# Changing a minibinder against an alpha/beta hydrolase fold-3 protein

The target is an alpha/beta hydrolase fold-3 domain-containing protein.

Target sequence: MTDSPSQELSRHPADDSIGRLAELIGGDPMSRIDADMKHVLDGLADMGARSLELLSPEAARRQPRAAEAISAILGRQGRTRPDDGIAVEDIVIPGAESELPARIYRPMGLLSRLNPVVLYFHGGGFVTGDLDSHDASARALARRTGAIVVSVGYRLAPEHRFPAAHEDAWAAWLWMTAGIKALAGDPKRLALAGEDAGANLAAHVALRARDARGAQPVHQLLIHPIAGNDLTTPSYGQTLRARPIGLPAMRWRFRQLLGDEAEAGDGRINLVAQQDWAGVAPATLILAEIDPLRSEGEALAEALEQAGVAVNCWTYEGVTQGFFGLGLVVTKALFAQSDAADALGKAFAPARHS

Starting minibinder: MNKEKAEKLLEYYKEAIELLKELLEEYADDSEEFVIAIENALEEAEVSYKIIEKYPDDEEQADFAEKYLKSVMEFIEILE

This is the structural model for those sequences.
Amino acid sequence: MTDSPSQELSRHPADDSIGRLAELIGGDPMSRIDADMKHVLDGLADMGARSLELLSPEAARRQPRAAEAISAILGRQGRTRPDDGIAVEDIVIPGAESELPARIYRPMGLLSRLNPVVLYFHGGGFVTGDLDSHDASARALARRTGAIVVSVGYRLAPEHRFPAAHEDAWAAWLWMTAGIKALAGDPKRLALAGEDAGANLAAHVALRARDARGAQPVHQLLIHPIAGNDLTTPSYGQTLRARPIGLPAMRWRFRQLLGDEAEAGDGRINLVAQQDWAGVAPATLILAEIDPLRSEGEALAEALEQAGVAVNCWTYEGVTQGFFGLGLVVTKALFAQSDAADALGKAFAPARHS
Amino acid sequence: MNKEKAEKLLEYYKEAIELLKELLEEYADDSEEFVIAIENALEEAEVSYKIIEKYPDDEEQADFAEKYLKSVMEFIEILE
Repeated sequence: MTDSPSQELSRHPADDSIGRLAELIGGDPMSRIDADMKHVLDGLADMGARSLELLSPEAARRQPRAAEAISAILGRQGRTRPDDGIAVEDIVIPGAESELPARIYRPMGLLSRLNPVVLYFHGGGFVTGDLDSHDASARALARRTGAIVVSVGYRLAPEHRFPAAHEDAWAAWLWMTAGIKALAGDPKRLALAGEDAGANLAAHVALRARDARGAQPVHQLLIHPIAGNDLTTPSYGQTLRARPIGLPAMRWRFRQLLGDEAEAGDGRINLVAQQDWAGVAPATLILAEIDPLRSEGEALAEALEQAGVAVNCWTYEGVTQGFFGLGLVVTKALFAQSDAADALGKAFAPARHS
Repeated sequence: MNKEKAEKLLEYYKEAIELLKELLEEYADDSEEFVIAIENALEEAEVSYKIIEKYPDDEEQADFAEKYLKSVMEFIEILE
């Protein structure tokens, strides 16, 4: 069948050229990618993953996930996922305006009467992600630190625009700290953690906890945080078309998140512009080389250091946004998980006041 | 990056941006995917321009910007 005249007019000579050009634009940072990281990304593409900016939020949430790509890789190698000794319990917690799903990860062979606890916020740019999408990251933290990890299923944009997720993250902190004994948690060994959007939420909660003068985290683990509103940083220029996230995907995320463009200037979005970090919990930042967020992560680390906060800031070469949970197949993810767990373990070391 | 190289890159990016704006107007009623491709190229070129302005001495940024500019000019030439 031939197309209508209207459809023929939409088939410019550039249609094939756009496809080729799209494949080549921004390829320079992808040429520096580690082979194991590329293998995961290629697996997602083979499963039909598409660029976020071409999708509705609902379609983006149905995209193939890294866990599925890893399962395919392991299957071809004759491997299965190892038993990590983590017991998982799905629960419901109070959010700011509604109940939220949450997941408790317990490293059963490592538990005592009172345990360190990590409140964890998943990634997905405030628009995608859930308890399942970042299950591997939460498991790795529990296994490597011996902490109980609580992952929070906060409300997503655009159904619940800024600041819904921030309000839910704070509500989760209040719930966890008020009920810490019921979790077998030690109120003196609490930490925050998150990836991209979830790292933004973790930093927000750390700041808010300082201001409220209640329970305090001893550490914040910020994995490639969304920390700014400046889309013209060096890492954005180096990753314009990077997989899985480049400039168009980040703009797509902000368009879904913000009801008013002026909100990008709010200190809960633009963490780098915050002027008073003094007294917030010590931080560890885990950054990926091939990530538009790298420069704003570095800037956040500098802002924290200038305020007198103890900071680790490490950049892992050859990996992309979303790498942290990929430890079964990506070597740099294992290194990052080990380094993050060591930092958390030092923060959880017994205080002389116990 | 020396001053002459940064200034030349900025001139080329200004030209590319203006051409992309003209193409966006010309193709405004085309398929959504095609319009989005032009819009993305325009926004990416504008970001690259601002980065060159902010970091004129950064040779690594200049290398990225030059490679991107080349691919954008090919895209423009195909559409014209």

Every structure and binding outcome here is a prediction from a modeled interface, and none is measured.

## Helix 2 and target R241

Should E44->R + E60->D go into the template, the best design so far? Binder E44 forms a salt bridge with target R241 and touches L240 and L247, while binder E60 pairs with target R32.

No; predicted binding falls sharply, and no reliable bound arrangement emerges. An arginine facing target R241 plausibly repels it, though this round does not separate the two changes.

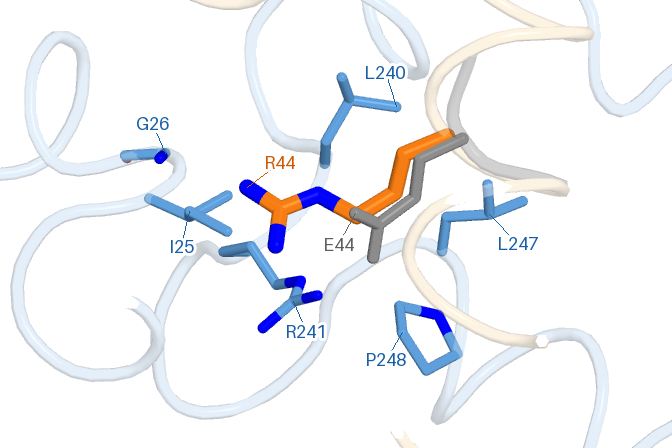
E44->R overlaid on the earlier pose near target R241 and L247, with the old side chain gray, the new one orange and target residues blue. Each close-up shows one of several predicted models, with close polar atoms joined by dashes; some don't hold up in repeat predictions, and the text doesn't count them.

Binder N40 rests on target P248. Which binds more tightly, the N40->Q variant or the template?

Neither; they are predicted to be about equal, so the template stays. The longer Q40 hydrogen-bonds to target R241 and binder S71 gains target L24, apparently an even trade for the P248 contact.

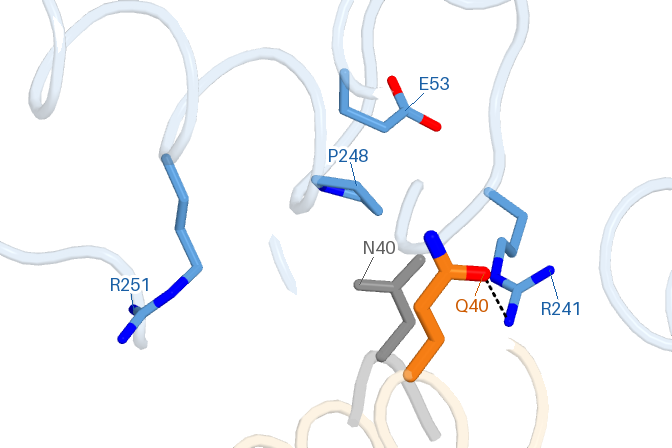
N40->Q beside target R241 and P248.

## Helix 3 and target I25 and Q238

Binder Y68 lies against target I25 and L240. Does Y68->L give the target a stronger partner?

No, a far weaker one is predicted, with no dependable placement. Leucine is hydrophobic but may be too short to span this gap.

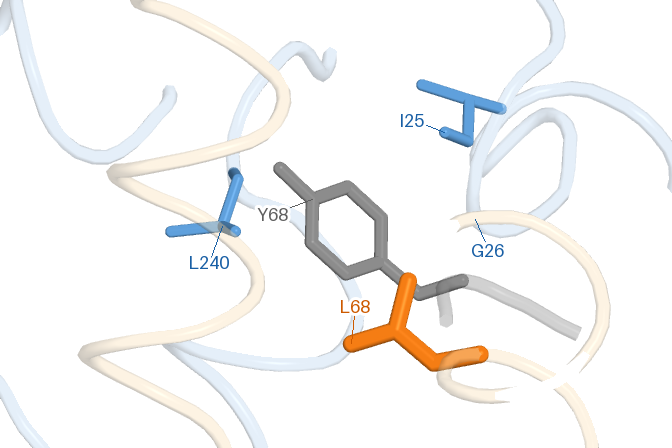
Y68->L among target I25, G26 and L240.

Should Y68->K be adopted, replacing the same ring against target I25 and L240?

It is optional; modeled binding hardly moves, and the template keeps Y68. The binder shifts, and K68 touches target I25 and G26 and hydrogen-bonds to the G237 backbone. Other contacts rearrange, and binder E60 loses its salt bridge to target R32. Since lysine serves where leucine fails, reach and a polar tip may matter more than aromaticity.

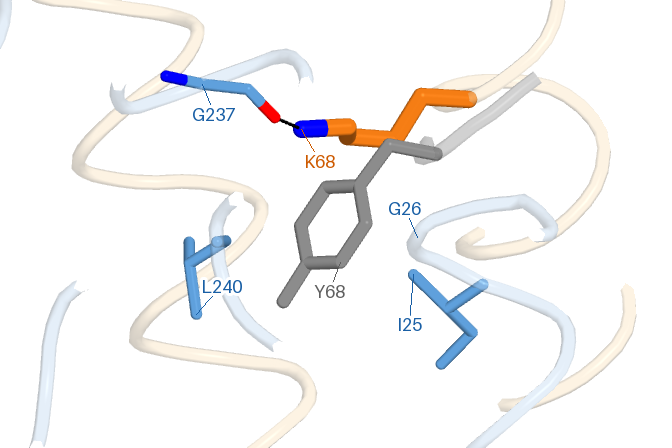
Y68->K with target I25, G26, G237 and L240.

Binder E60 pairs with target R32, and binder F64 leans on target Q238. Which holds tighter, E60->Q + F64->L or the template?

The template is predicted to, and the variant's placement is uncertain. Losing the charge, the broad ring or both could be responsible.

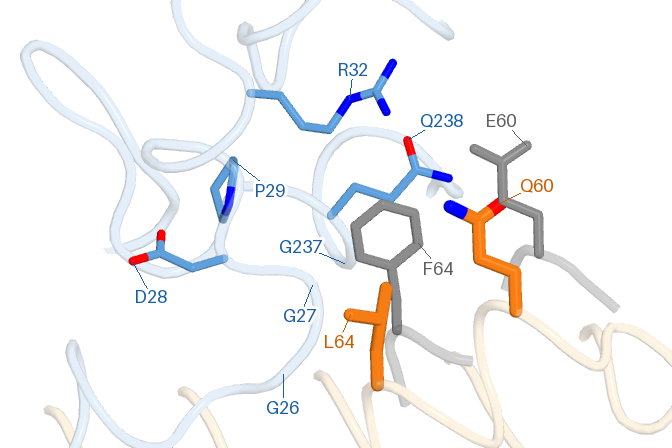
E60->Q + F64->L near target P29, R32 and Q238.

## Target R251, I18 and the surface around P234

Binder E43 makes a salt bridge with target R251. Does E43->K make a stronger partner?

No, a much weaker one in the prediction, without a trustworthy bound structure. The reversal probably turns attraction to R251 into repulsion.

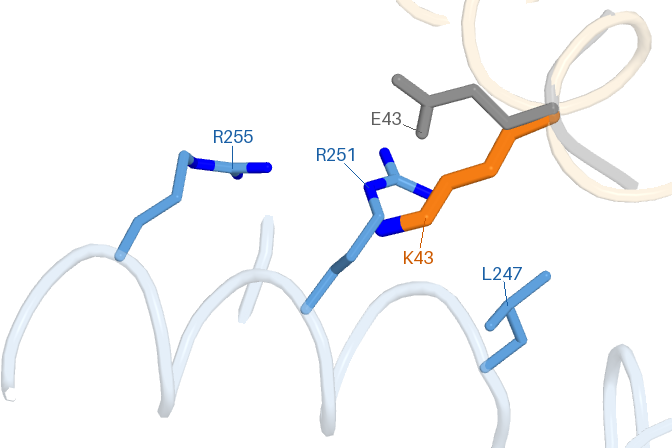
E43->K overlaid on the earlier pose near target R251 and R255.

Should F34->M + Q61->V be carried forward? Binder F34 covers target H12, A14 and I18, and binder Q61 touches target P234 and Q238.

No; the pair is predicted to undermine binding. M34 keeps only target I18, and V61 only target P234. The binder shifts: its E60 swaps target R32 for R294, its K54 loses the target T232 backbone, and its Y68 leaves target L240. Reduced packing at either changed site may explain the decline.

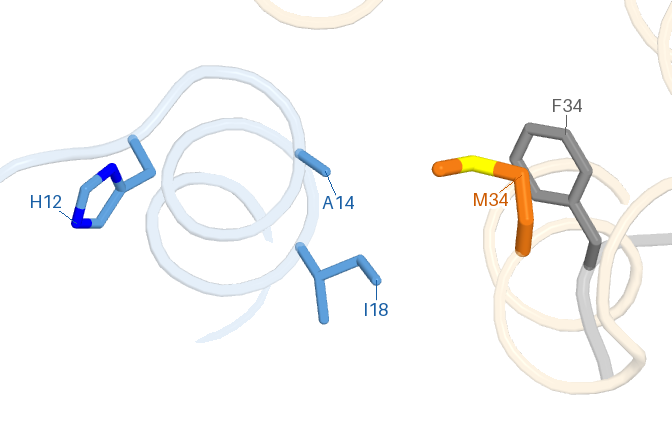
F34->M beside target H12, A14 and I18.

Binder Y27 has no consistent target contact, while binder Y55 sits on target P234. How does Y27->N + Y55->L compare with the template?

The template is expected to bind far more tightly, and the variant finds no convincing fit. Aromatic rings stack well on proline, so losing Y55 may hurt, but replacing Y27 could also disturb the binder's own fold.

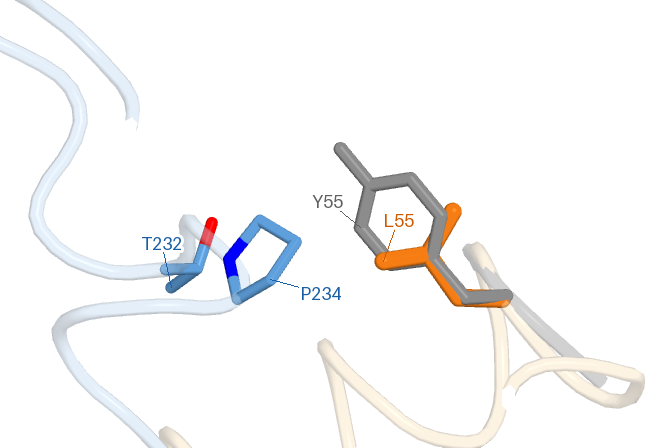
Y55->L overlaid on the earlier pose near target T232 and P234.

Does Y27->H + F64->H give a stronger partner? Of the two original residues, only F64 steadily touches the target, at Q238.

No, a weaker one is predicted. H64 still meets target Q238 and H27 gains no steady contact, but binder K54 loses its hydrogen bond to the target T232 backbone, and binder E60 loses target R32. Both F64 replacements fare poorly, which suggests a role for the hydrophobic ring, although neither is tested alone.

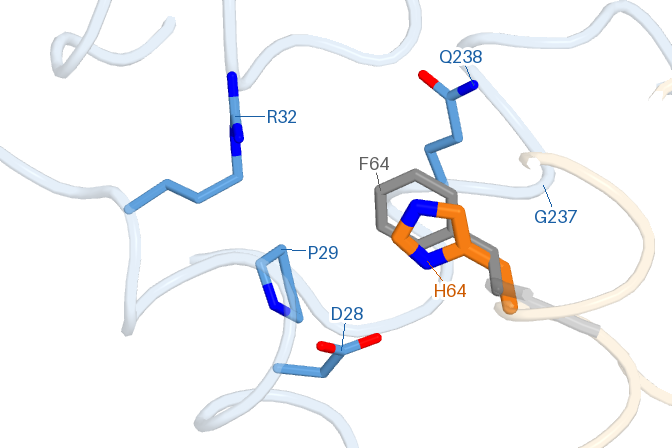
F64->H near target P29, R32 and Q238.

## Helix 2 along target L247, P248 and R251

Should N40->I + K67->I enter the template? Binder N40 contacts target P248, and binder K67 has no regular partner on the target.

It is optional; computed binding is about level, and the template stands. I40 only grazes target P248, and I67 target G27. The shifted binder adds contacts from its Q61 to the target P234 backbone and from its Y68 to target R241, but the isoleucines probably bury too little surface to help.

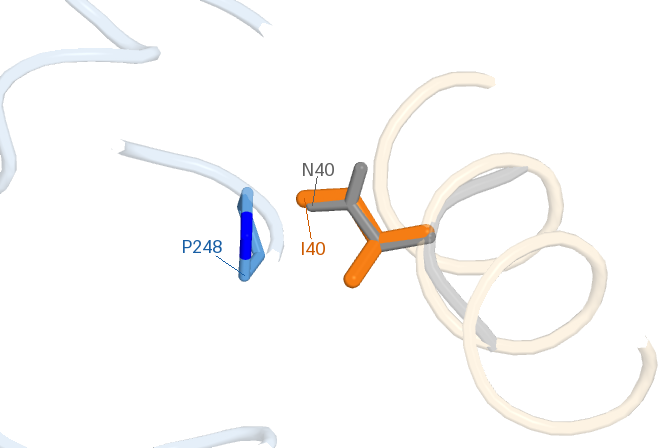
N40->I at target P248, with the old binder overlaid on the new pose.

Binder V47 nestles against target T232 and L247. Which binds more tightly, V47->Q or the template?

The template, by a wide predicted margin; the variant cannot be placed reliably. A longer, polar side chain probably fits badly in a spot suited to a compact hydrophobic one.

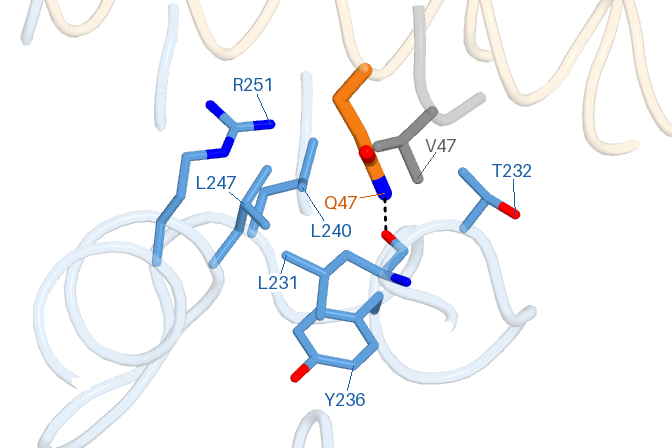
V47->Q among target T232, Y236, L240 and L247.

Does E43->D, shortening the binder acid that pairs with target R251, give a stronger partner?

Yes, a stronger one is predicted, and it becomes the template. D43 keeps the salt bridge, and binder Q61 gains a hydrogen bond to the target P234 backbone. Taken with the lysine result, this suggests that the position needs negative charge and that a shorter acid lets the binder seat better.

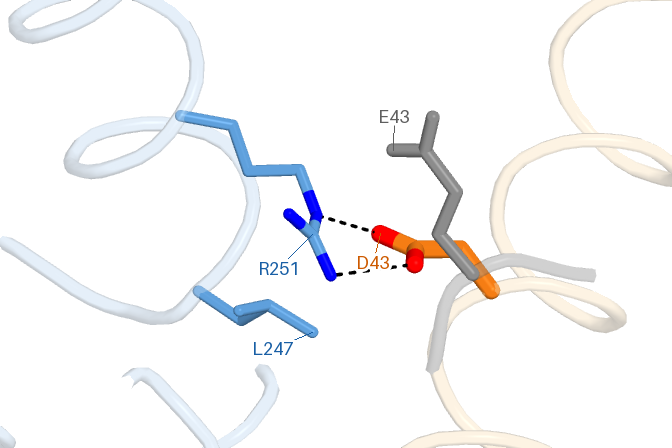
E43->D beside target L247 and R251.

## Target P234, R32 and the helix around L21

Should Q61->K + L79->Y be added? Binder Q61 touches target P234 and Q238 and bonds to the P234 backbone, while binder L79 just brushes target L21.

No; predicted binding drops steeply, leaving no credible complex to inspect. A charge at 61 or extra bulk at 79 might interfere, but the cause is unresolved.

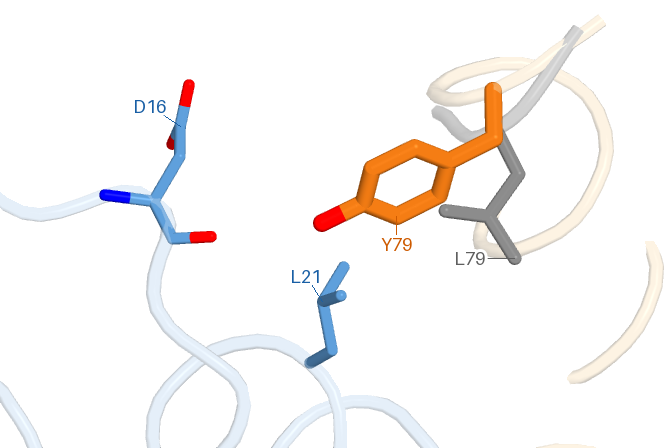
L79->Y overlaid on the earlier pose near target D16 and L21.

Binder E60 pairs with target R32, and binder E74 scarcely reaches target L24. Which holds tighter, E60->W + E74->D or the template?

The template is predicted to, by far, and the variant has no settled position. The Y68->K round loses the R32 salt bridge at no net cost, so tryptophan's bulk or aspartate's poor helix-forming tendency may contribute here.

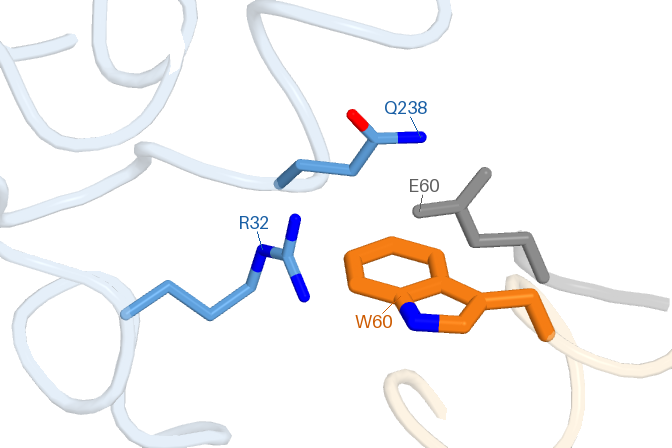
E60->W near target R32 and Q238.

Does A37->I + Q61->L make a stronger partner? Binder A37 touches target I18, and binder Q61 lies on target P234 and Q238, with a hydrogen bond to the P234 backbone.

Yes; modeled binding improves, and both changes join the template. I37 reaches target I18 and A22, while L61 gives up the hydrogen bond but covers target P234, G237 and Q238. Binder E33 gains a salt bridge to target R50, and binder S71 bonds to the target G26 and G27 backbone. Fuller hydrophobic packing is a likely reason, though neither change can be credited alone.

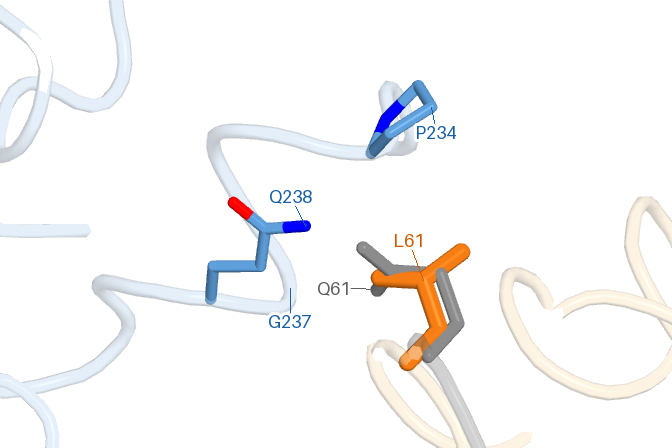
Q61->L against target P234, G237 and Q238.

## Around target P248, L24 and R50

Should N40->S + E74->K go in? Binder N40 rests on target P248, and binder E74 now has no lasting target contact.

Yes; the pair is predicted to boost binding and is carried forward. S40 keeps target P248, K74 lies against target L24, and binder I36 gains target E53 and L54. The small serine may allow a closer approach, or lysine's long chain may add useful packing.

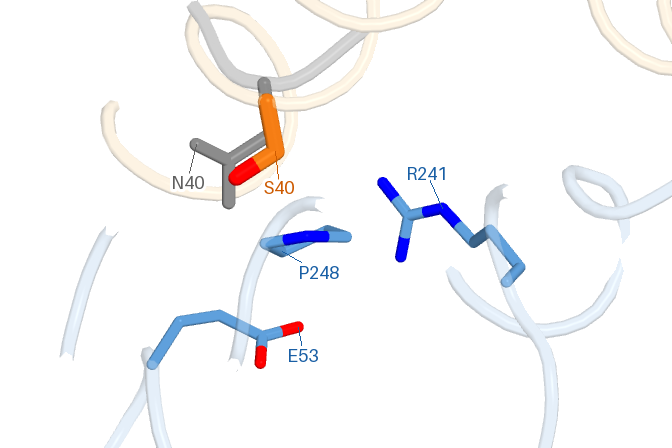
N40->S near target E53, R241 and P248.

Binder E33 pairs with target R50 and touches L54; binder E44 pairs with target R241 and touches L247 and P248. Which binds more tightly, E33->D + E44->K or the template?

The template, by a large computed margin, and the variant shows no clear binding mode. Both rounds that put a positive charge at 44 fare very badly, consistent with repulsion from target R241, although each also shortens another acid.

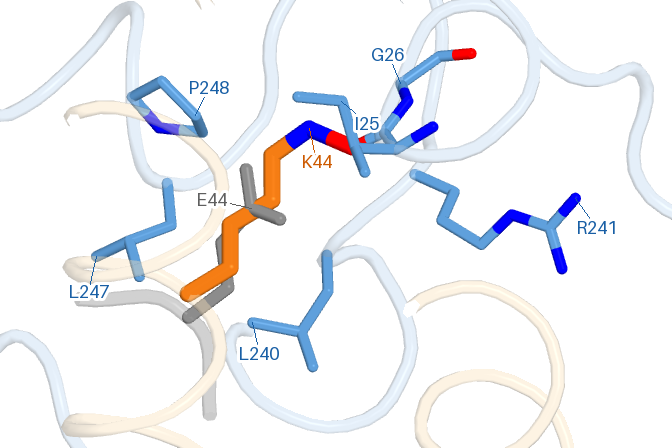
E44->K near target R241, L247 and P248.

## What the target wants from a binder

The best design carries A37->I + N40->S + E43->D + Q61->L + E74->K. It is predicted to bind far better than the start, with a confidently modeled interface.

Final sequence: MNKEKAEKLLEYYKEAIELLKELLEEYADDSEEFVIIIESALDEAEVSYKIIEKYPDDEELADFAEKYLKSVMKFIEILE

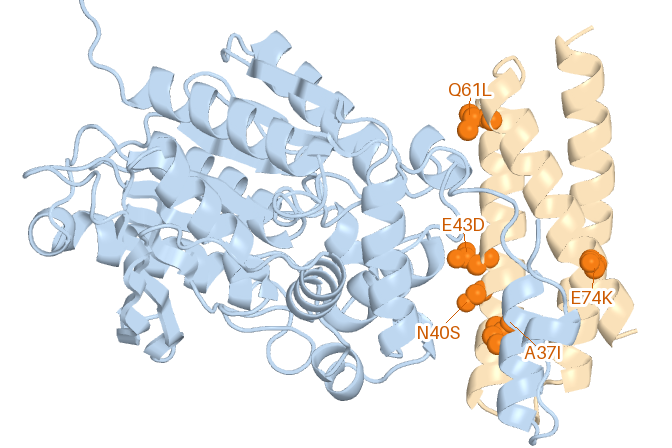
The final complex, with the target pale blue, the binder pale orange and side chains that differ from the start as orange spheres.

On binder helix 2, the predictions favor acids facing target arginines: D43 with R251, E44 with R241 and E33 with R50. The evidence is cleanest at 43, where aspartate beats glutamate and lysine fails. They also favor compact, hydrophobic V47 against target T232 and L247. Binder K54 links to target D230 and T232, though it is never varied.

On helix 3, position 68 appears to need a long side chain with a polar tip, tyrosine or lysine, beside target I25. Paired changes give less direct support for hydrophobic I37 and L61, small S40, long K74, and the aromatic rings of binder F34, Y55 and F64.

The predictions argue against a positive charge at binder position 43 and probably 44, glutamine at 47 and leucine at 68. Every round replacing binder E60 also loses ground, always alongside another change, so keeping it is the cautious choice.